Student: The starting design is a 66-residue minibinder: MRRRRSRREERRRERIRAIRRYLKRQLRTAKEARRSGGPSASEADWMEDMARILLRALDEWEEELR

Its target is a Streptomyces protein containing an RNA polymerase sigma factor 70 region 4 type 2 domain: MRNESRYIQYARARSLAPGAARGVVDSVLRALVDDWPRIIMSDRPASEAWRILTRRVAAARNSPPFRDDRGTDAVHRALEGQEADVFLLRYRMSLSLEETADLMGLEVPAVTVALRKGMSDLLDPQ

Predicted complex (target, then binder):
């Protein structure tokens, strides 16, 4: 059940309330079941699943009654989506490089590159 | 001795059965790959965990649909 818990933690880190985070993840699981034969035959099933999650979390953030008045997801404003996701998983959720790579369907070197680029971009904010 | 059942309901029940069967096979395959220490052990771990999650979700949804 690690992946489901991590999906919920990601939605929570993206500022969704606990009920909303659970609801979004449930909708992701329904989409995965409906499309599973196609997803599992893809080159990187974890990456396909991750894309579905990030899209639905973003959609939930754009739907009433969601409000992010505190800017708690400042990382996604400052960085590209993949870089921001890697940063959030590594440092907000404390996942290892391998755990981050597995959850996002990336290879570890790609995670490392994204972290270095994201760190560079944050240190040079202008 | 046929009973009336919508074509949509029959197709949905068949789809659910097929997906469940596929997920159960995936779970067994992932367990075997992990124990043998194959080259994709971490992918097998993700696949096993996801198969367990989806099987549980599918069971819950069947209860709701009844």
């Amino acid at each position: 059940m690690r992946n489901e818990s991590r999906y919920i933690q990601y939605a929570r880190a993206r500022s969704l309330a606990p009920g909303a985070a659970r609801g979004v993840v449930d909708s992701v699981l329904r989409a995965l079941v409906d499309d599973w034969p196609r997803i599992i035959m893809s080159d990187r099933p974890a990456s396909e699943a991750w894309r579905i999650l990030t899209r639905r979390v973003a959609a939930a953030r754009n739907s009433p009654p969601f409000r992010d008045d505190r800017g708690t997801d400042a990382v996604h404003r400052a960085l590209e989506g993949q870089e921001a996701d890697v940063f959030l998983l590594r440092y907000r959720m404390s996942l290892s490089l391998e755990e981050t790579a597995d959850l996002m369907g990336l290879e570890v070197p790609a995670v490392t590159v994204a972290l270095r680029k994201g760190m560079s971009d944050l240190l040079d904010p202008q | 001795m046929r009973r009336r059942r919508s074509r949509r309901e029959e197709r949905r029940r068949e789809r659910i059965r097929a997906i469940r069967r596929y997920l159960k096979r995936q779970l067994r395959t992932a367990k075997e790959a992990r124990r043998s220490g194959g080259p994709s052990a971490s992918e097998a771990d993700w696949m096993e965990d996801m198969a367990r999650i989806l099987l549980r979700a599918l069971d819950e949804w069947e209860e709701e649909l009844r």

How does the binder sit?

Tutor: Its second helix lays W46, M50, I53, L54 and W61 along a largely hydrophobic patch around target L29, L32, V33 and W36, while its D49 hydrogen-bonds to the target's N-terminus. Its first helix adds I19, Y22, L23 and Q26. Every structure and binding verdict here comes from computation, not measurement.

Student: Binder W46 rests on target W36, P45, A46 and A49, M47 on target I40, and I53 on the target's N-terminus and L29. Does W46T/M47A/I53V make a better or a worse binder?

Tutor: A much worse one, by prediction, with no reliable placement on the target. All three side chains shrink, probably sacrificing hydrophobic packing, but their effects can't be separated.

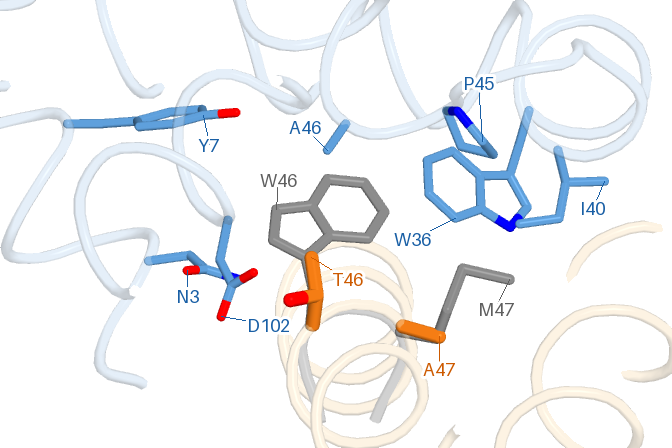
W46T and M47A overlaid on the earlier pose near target W36, I40 and P45, with old side chains gray, new ones orange and target residues blue. Here and below, any dashes link polar atoms that lie close in one sampled model; the text counts only contacts that most of the models share.

Student: Binder Y22 touches target I40, and M50 meets target N3, Y7, L32 and W36. Is it true that Y22W/M50F/I53K would leave binding unaffected?

Tutor: No, predicted binding drops sharply, and the pose becomes uncertain. The larger rings may not fit, or lysine may bring charge too near target L29.

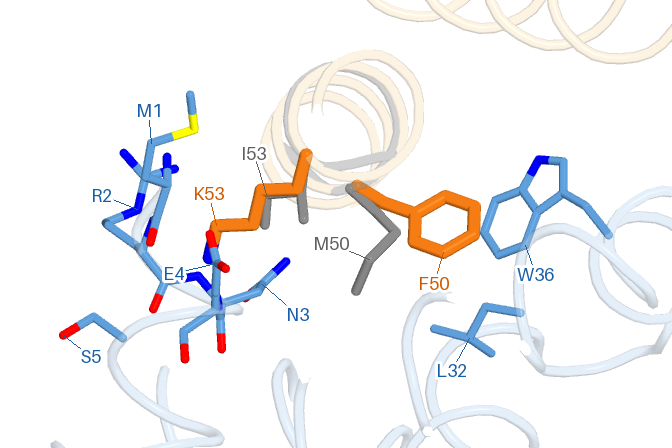
M50F and I53K overlaid on the earlier pose, beside the target's N-terminus, L32 and W36.

Student: Rate D49S/R52Q/L54I. Binder D49 holds the target's N-terminal backbone, R52 grazes target M1, and L54 nestles among target L29, L32, V33 and W36.

Tutor: Most likely very harmful; no convincing complex is predicted. Serine may fall short of aspartate's hydrogen bonds, and isoleucine's branching may suit the pocket poorly.

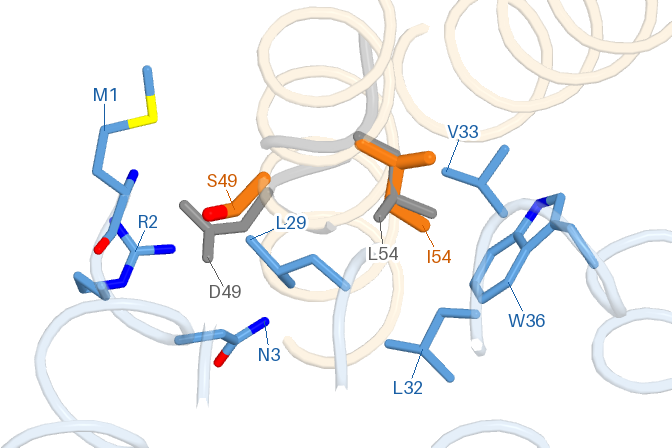
D49S and L54I overlaid on the earlier pose, with the target's N-terminus, L29, L32, V33 and W36.

Student: Binder Q26 hydrogen-bonds to target W36, and S42 brushes target D102. Could Q26E/S42N weaken the interaction?

Tutor: Yes, a large loss is predicted, leaving no trustworthy pose. A charge beside the tryptophan could be costly, though S42N may contribute.

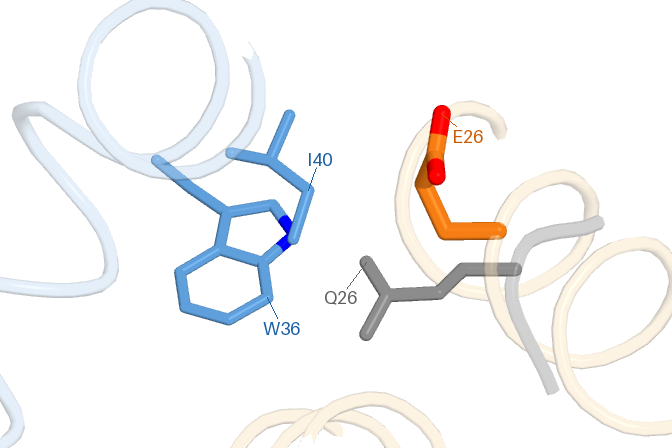
Q26E beside target W36 and I40.

Student: Binder A57 only just reaches target L29. Would A57V bind any differently from the baseline?

Tutor: Yes, much more strongly in the prediction, so it becomes the baseline. Valine contacts target L29, R30 and V33, apparently filling space that alanine leaves empty. Binder R15 also gains a salt bridge to target D34, and W46 a backbone hydrogen bond with target N3.

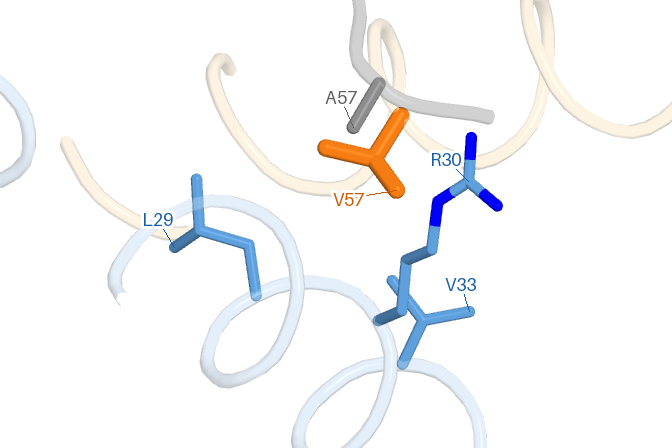
A57V with target L29, R30 and V33.

Student: Now binder I19 touches target V33 and P37, S42 hydrogen-bonds to target D102, and L54 keeps its pocket. Is I19L/S42G/L54V better or worse?

Tutor: Far worse, as modelled. Binder L19 meets target V33 and W36, glycine loses the hydrogen bond, and V54 no longer reaches target L29 or L32. An underfilled pocket is one plausible cause.

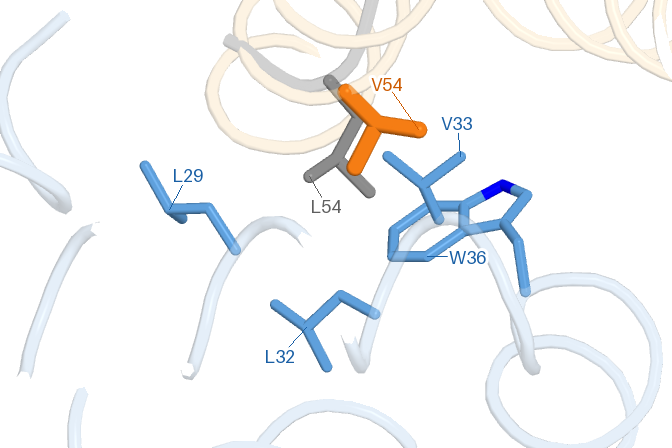
L54V among target L29, L32, V33 and W36.

Student: Would L54V alone, in that same pocket, leave binding unaffected?

Tutor: No, computed binding falls steeply, without a dependable pose. This round isolates the mutation, suggesting that the pocket needs leucine's reach.

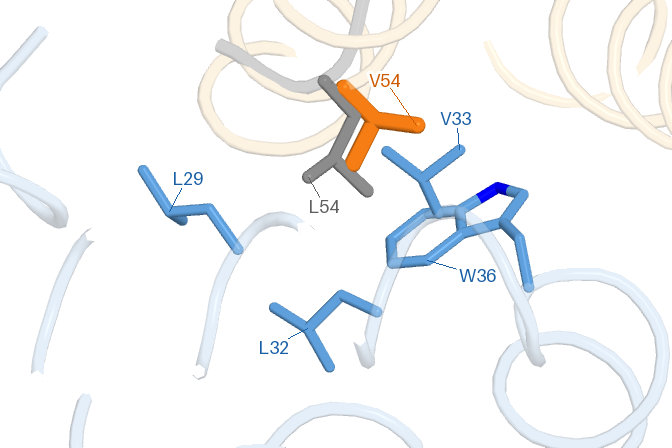
The single mutation L54V beside target L29, L32, V33 and W36.

Student: Rate R15K/L54A/E64R. Besides the pocket leucine, it changes the binder's salt-bridge partners for target D34 and R30, respectively.

Tutor: Very harmful, the prediction says. Binder K15 keeps its bridge, but A54 reaches only target W36, and R64 puts positive charge near target R30. Both a cavity and repulsion could hurt.

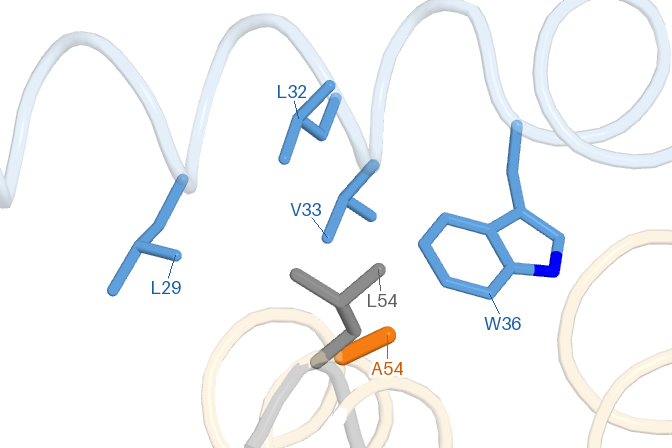
L54A facing target L29, L32, V33 and W36.

Student: Binder L58 merely skims target V33. Could L58E weaken the interaction?

Tutor: Yes, it is expected to weaken it greatly. Glutamate finds no lasting partner, and binder Q26 loses target W36. Perhaps charge is unwelcome at the rim of the hydrophobic patch.

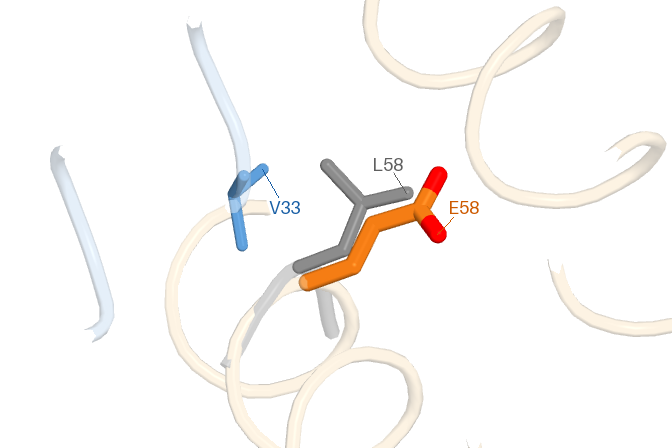
L58E near target V33.

Student: Binder D49 lies against target R2 and hydrogen-bonds to the backbone and side chain of target N3. Would D49E bind any differently?

Tutor: Yes, far more weakly, by prediction. Glutamate still touches target R2 but loses those hydrogen bonds. The charge is unchanged, so the extra methylene probably misplaces the carboxylate.

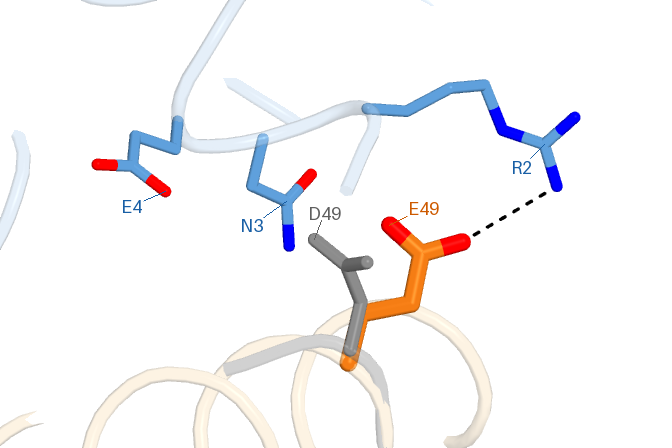
D49E beside target R2, N3 and E4.

Student: Binder L23 leans on target W36. Does L23I make a better or a worse binder?

Tutor: A worse one, as computed. Isoleucine still meets target W36, while binder Q26 stops packing against that ring. Branching nearer the backbone may disturb the local fit.

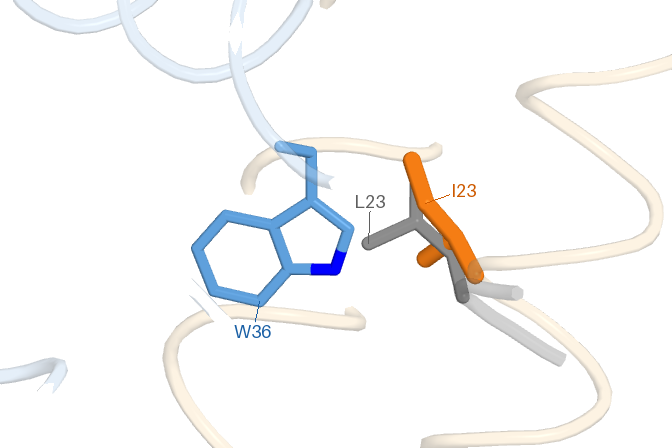
L23I against target W36.

Student: Binder A51 has no persistent target contact, while W61 covers target R30, V33 and D34. Is it true that A51S/W61M leaves binding unaffected?

Tutor: No, predicted binding rises, and both mutations join the baseline. Methionine keeps target R30 and V33, and binder M47 gains target W36, although binder R15 loses its salt bridge and Q26 its hydrogen bond. A flexible chain may settle better here, but neither mutation can be credited alone.

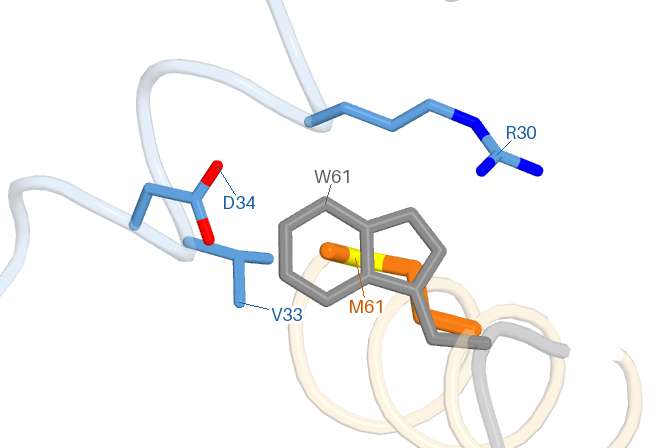
W61M with target R30, V33 and D34.

Student: Rate E43Q/E60V. Binder E43 has no regular partner, and E60 now sits near the similarly charged target D26.

Tutor: Most likely neutral for predicted binding, so the baseline stays. Binder Q43 grazes target R44, and V60 grazes target R30. The repulsion removed may be minor, or its relief offset.

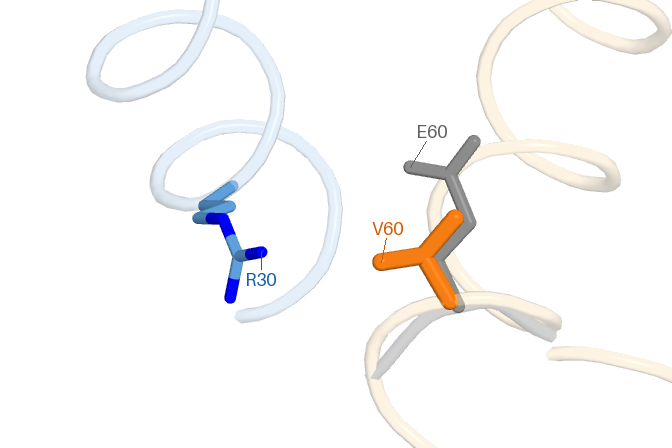
E60V near target R30.

Student: Binder I53 contacts target M1, N3, E4 and L29. Could I53T weaken the interaction?

Tutor: Unlikely; it is predicted to stay similar, and the baseline is unchanged. Threonine keeps target E4 and L29 and hydrogen-bonds to the backbone of target M1. Its methyl and hydroxyl seem to suit this partly polar spot.

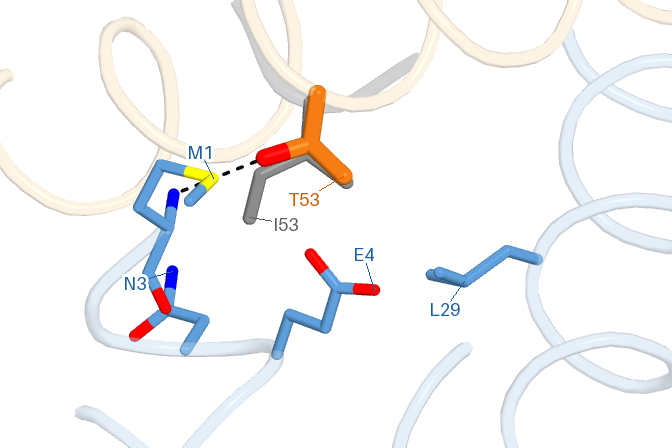
I53T among target M1, N3, E4 and L29.

Student: Binder M47 touches target W36, I40 and P45, M50 still meets target N3, Y7, L32 and W36, and I53 sits as before. Would M47E/M50Q/I53V bind any differently?

Tutor: Yes, far more weakly in the prediction, with no credible pose. Replacing both methionines with polar residues probably makes this face costly to bury, though I53V could share the blame.

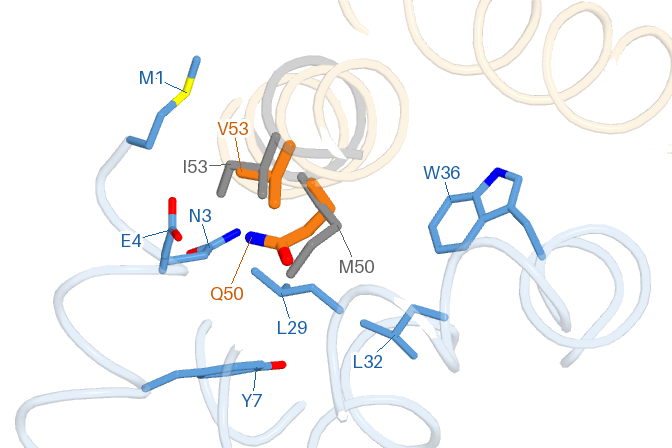
M50Q and I53V overlaid on the earlier pose, near the target's N-terminus, Y7, L29, L32 and W36.

Student: Binder D49 now hydrogen-bonds to target R2 and N3. Is D49G better or worse?

Tutor: Worse, as modelled. Glycine hardly reaches target N3, and binder W46 loses its backbone hydrogen bond there. Without a side chain, this position presumably cannot anchor the target's N-terminus.

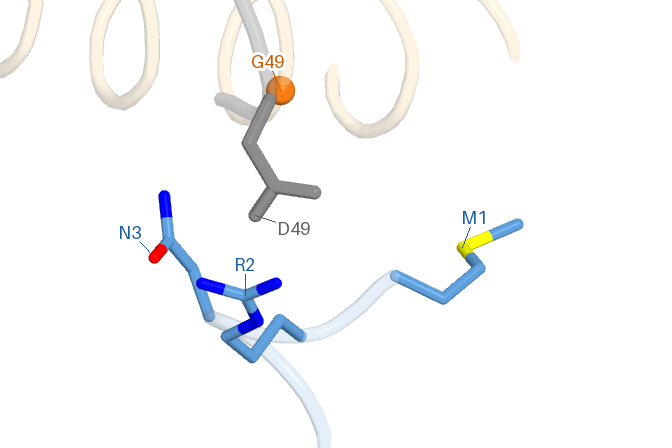
D49G beside target M1, R2 and N3.

Student: Binder I19 rests on target V33 and P37, and I53 on the target's N-terminus and L29. Would I19L/I53T leave binding unaffected?

Tutor: Yes, essentially, by prediction, and neither is kept from this round. Leucine retains target V33, threonine retains target E4 and L29, and binder Q26 regains its hydrogen bond. Small gains and losses may cancel.

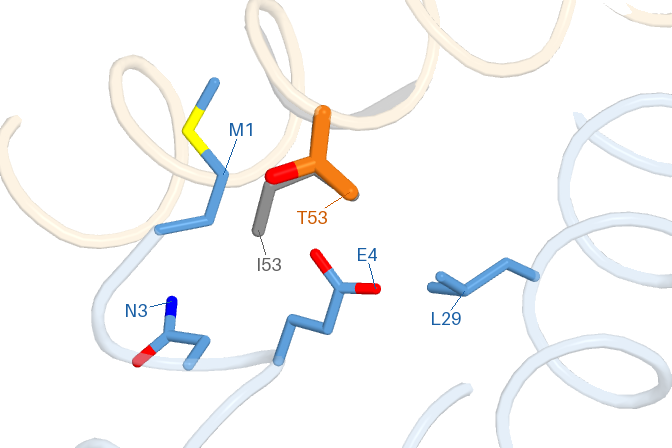
I53T with target M1, N3, E4 and L29.

Student: Rate R52E/L54E/R56Y. Binder R52 lies against target M1, L54 fills its pocket, and R56 forms a salt bridge with target E4.

Tutor: Severely harmful, most likely, with no settled pose predicted. Burying a carboxylate in the leucine pocket should be expensive, and tyrosine cannot replace the salt bridge.

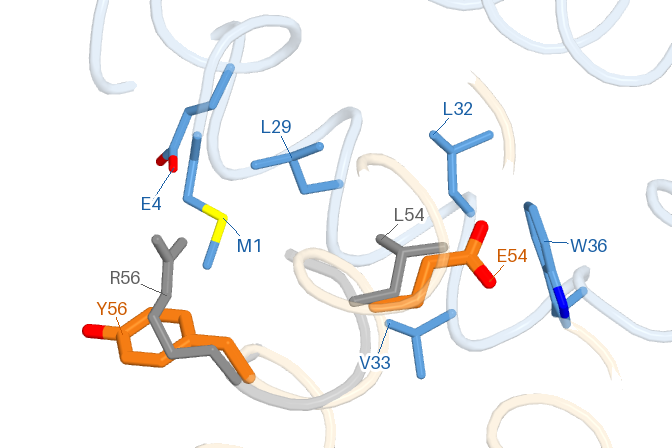
L54E and R56Y overlaid on the earlier pose, with target M1, E4, L29, L32, V33 and W36.

Student: Binder A18 and R34 make no sustained target contact, while I53 touches target M1, N3, E4 and L29. Could A18V/R34I/I53T weaken the interaction?

Tutor: Unlikely; it is expected to strengthen it, and this becomes the baseline. Threonine touches target M1, E4 and L29, and binder Q26 again hydrogen-bonds to target W36. Since I53T alone looks neutral, binder V18 or I34 probably contributes, but neither engages the target, so the contacts don't explain the gain.

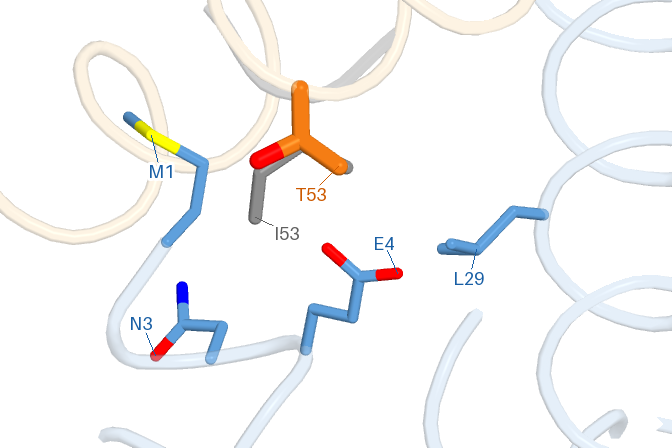
I53T facing target M1, N3, E4 and L29.

Student: Which design comes out best overall?

Tutor: The one carrying A18V/R34I/A51S/I53T/A57V/W61M, with a confidently modelled interface and much better predicted binding than the start: MRRRRSRREERRRERIRVIRRYLKRQLRTAKEAIRSGGPSASEADWMEDMSRTLLRVLDEMEEELR

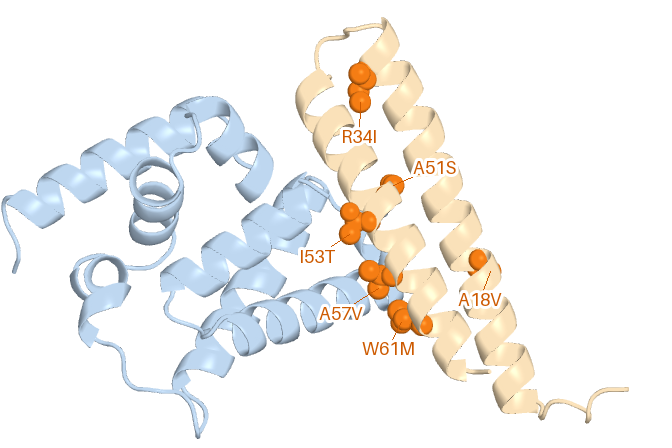
The final complex, with the target pale blue, the binder pale orange and side chains that differ from the start as orange spheres.

Student: So what does this target want from a binder?

Tutor: The predictions favor a closely fitted hydrophobic face over target L29, L32, V33 and W36. On the binder, that means leucine at 54, valine rather than alanine at 57, and leucines at 23 and 58. Binder W46, M47, M50 and M61 complete the face, though their evidence comes only from combined mutations.

Around it, they favor aspartate at binder position 49 for the target's N-terminus, and accept isoleucine or threonine at 53. The best model also pairs binder Q26 with target W36, and binder E43, R56 and E64 with target R44, E4 and R30, respectively. They argue against shrinking binder L54, lengthening or removing the side chain of D49, and putting charge into or beside the hydrophobic face.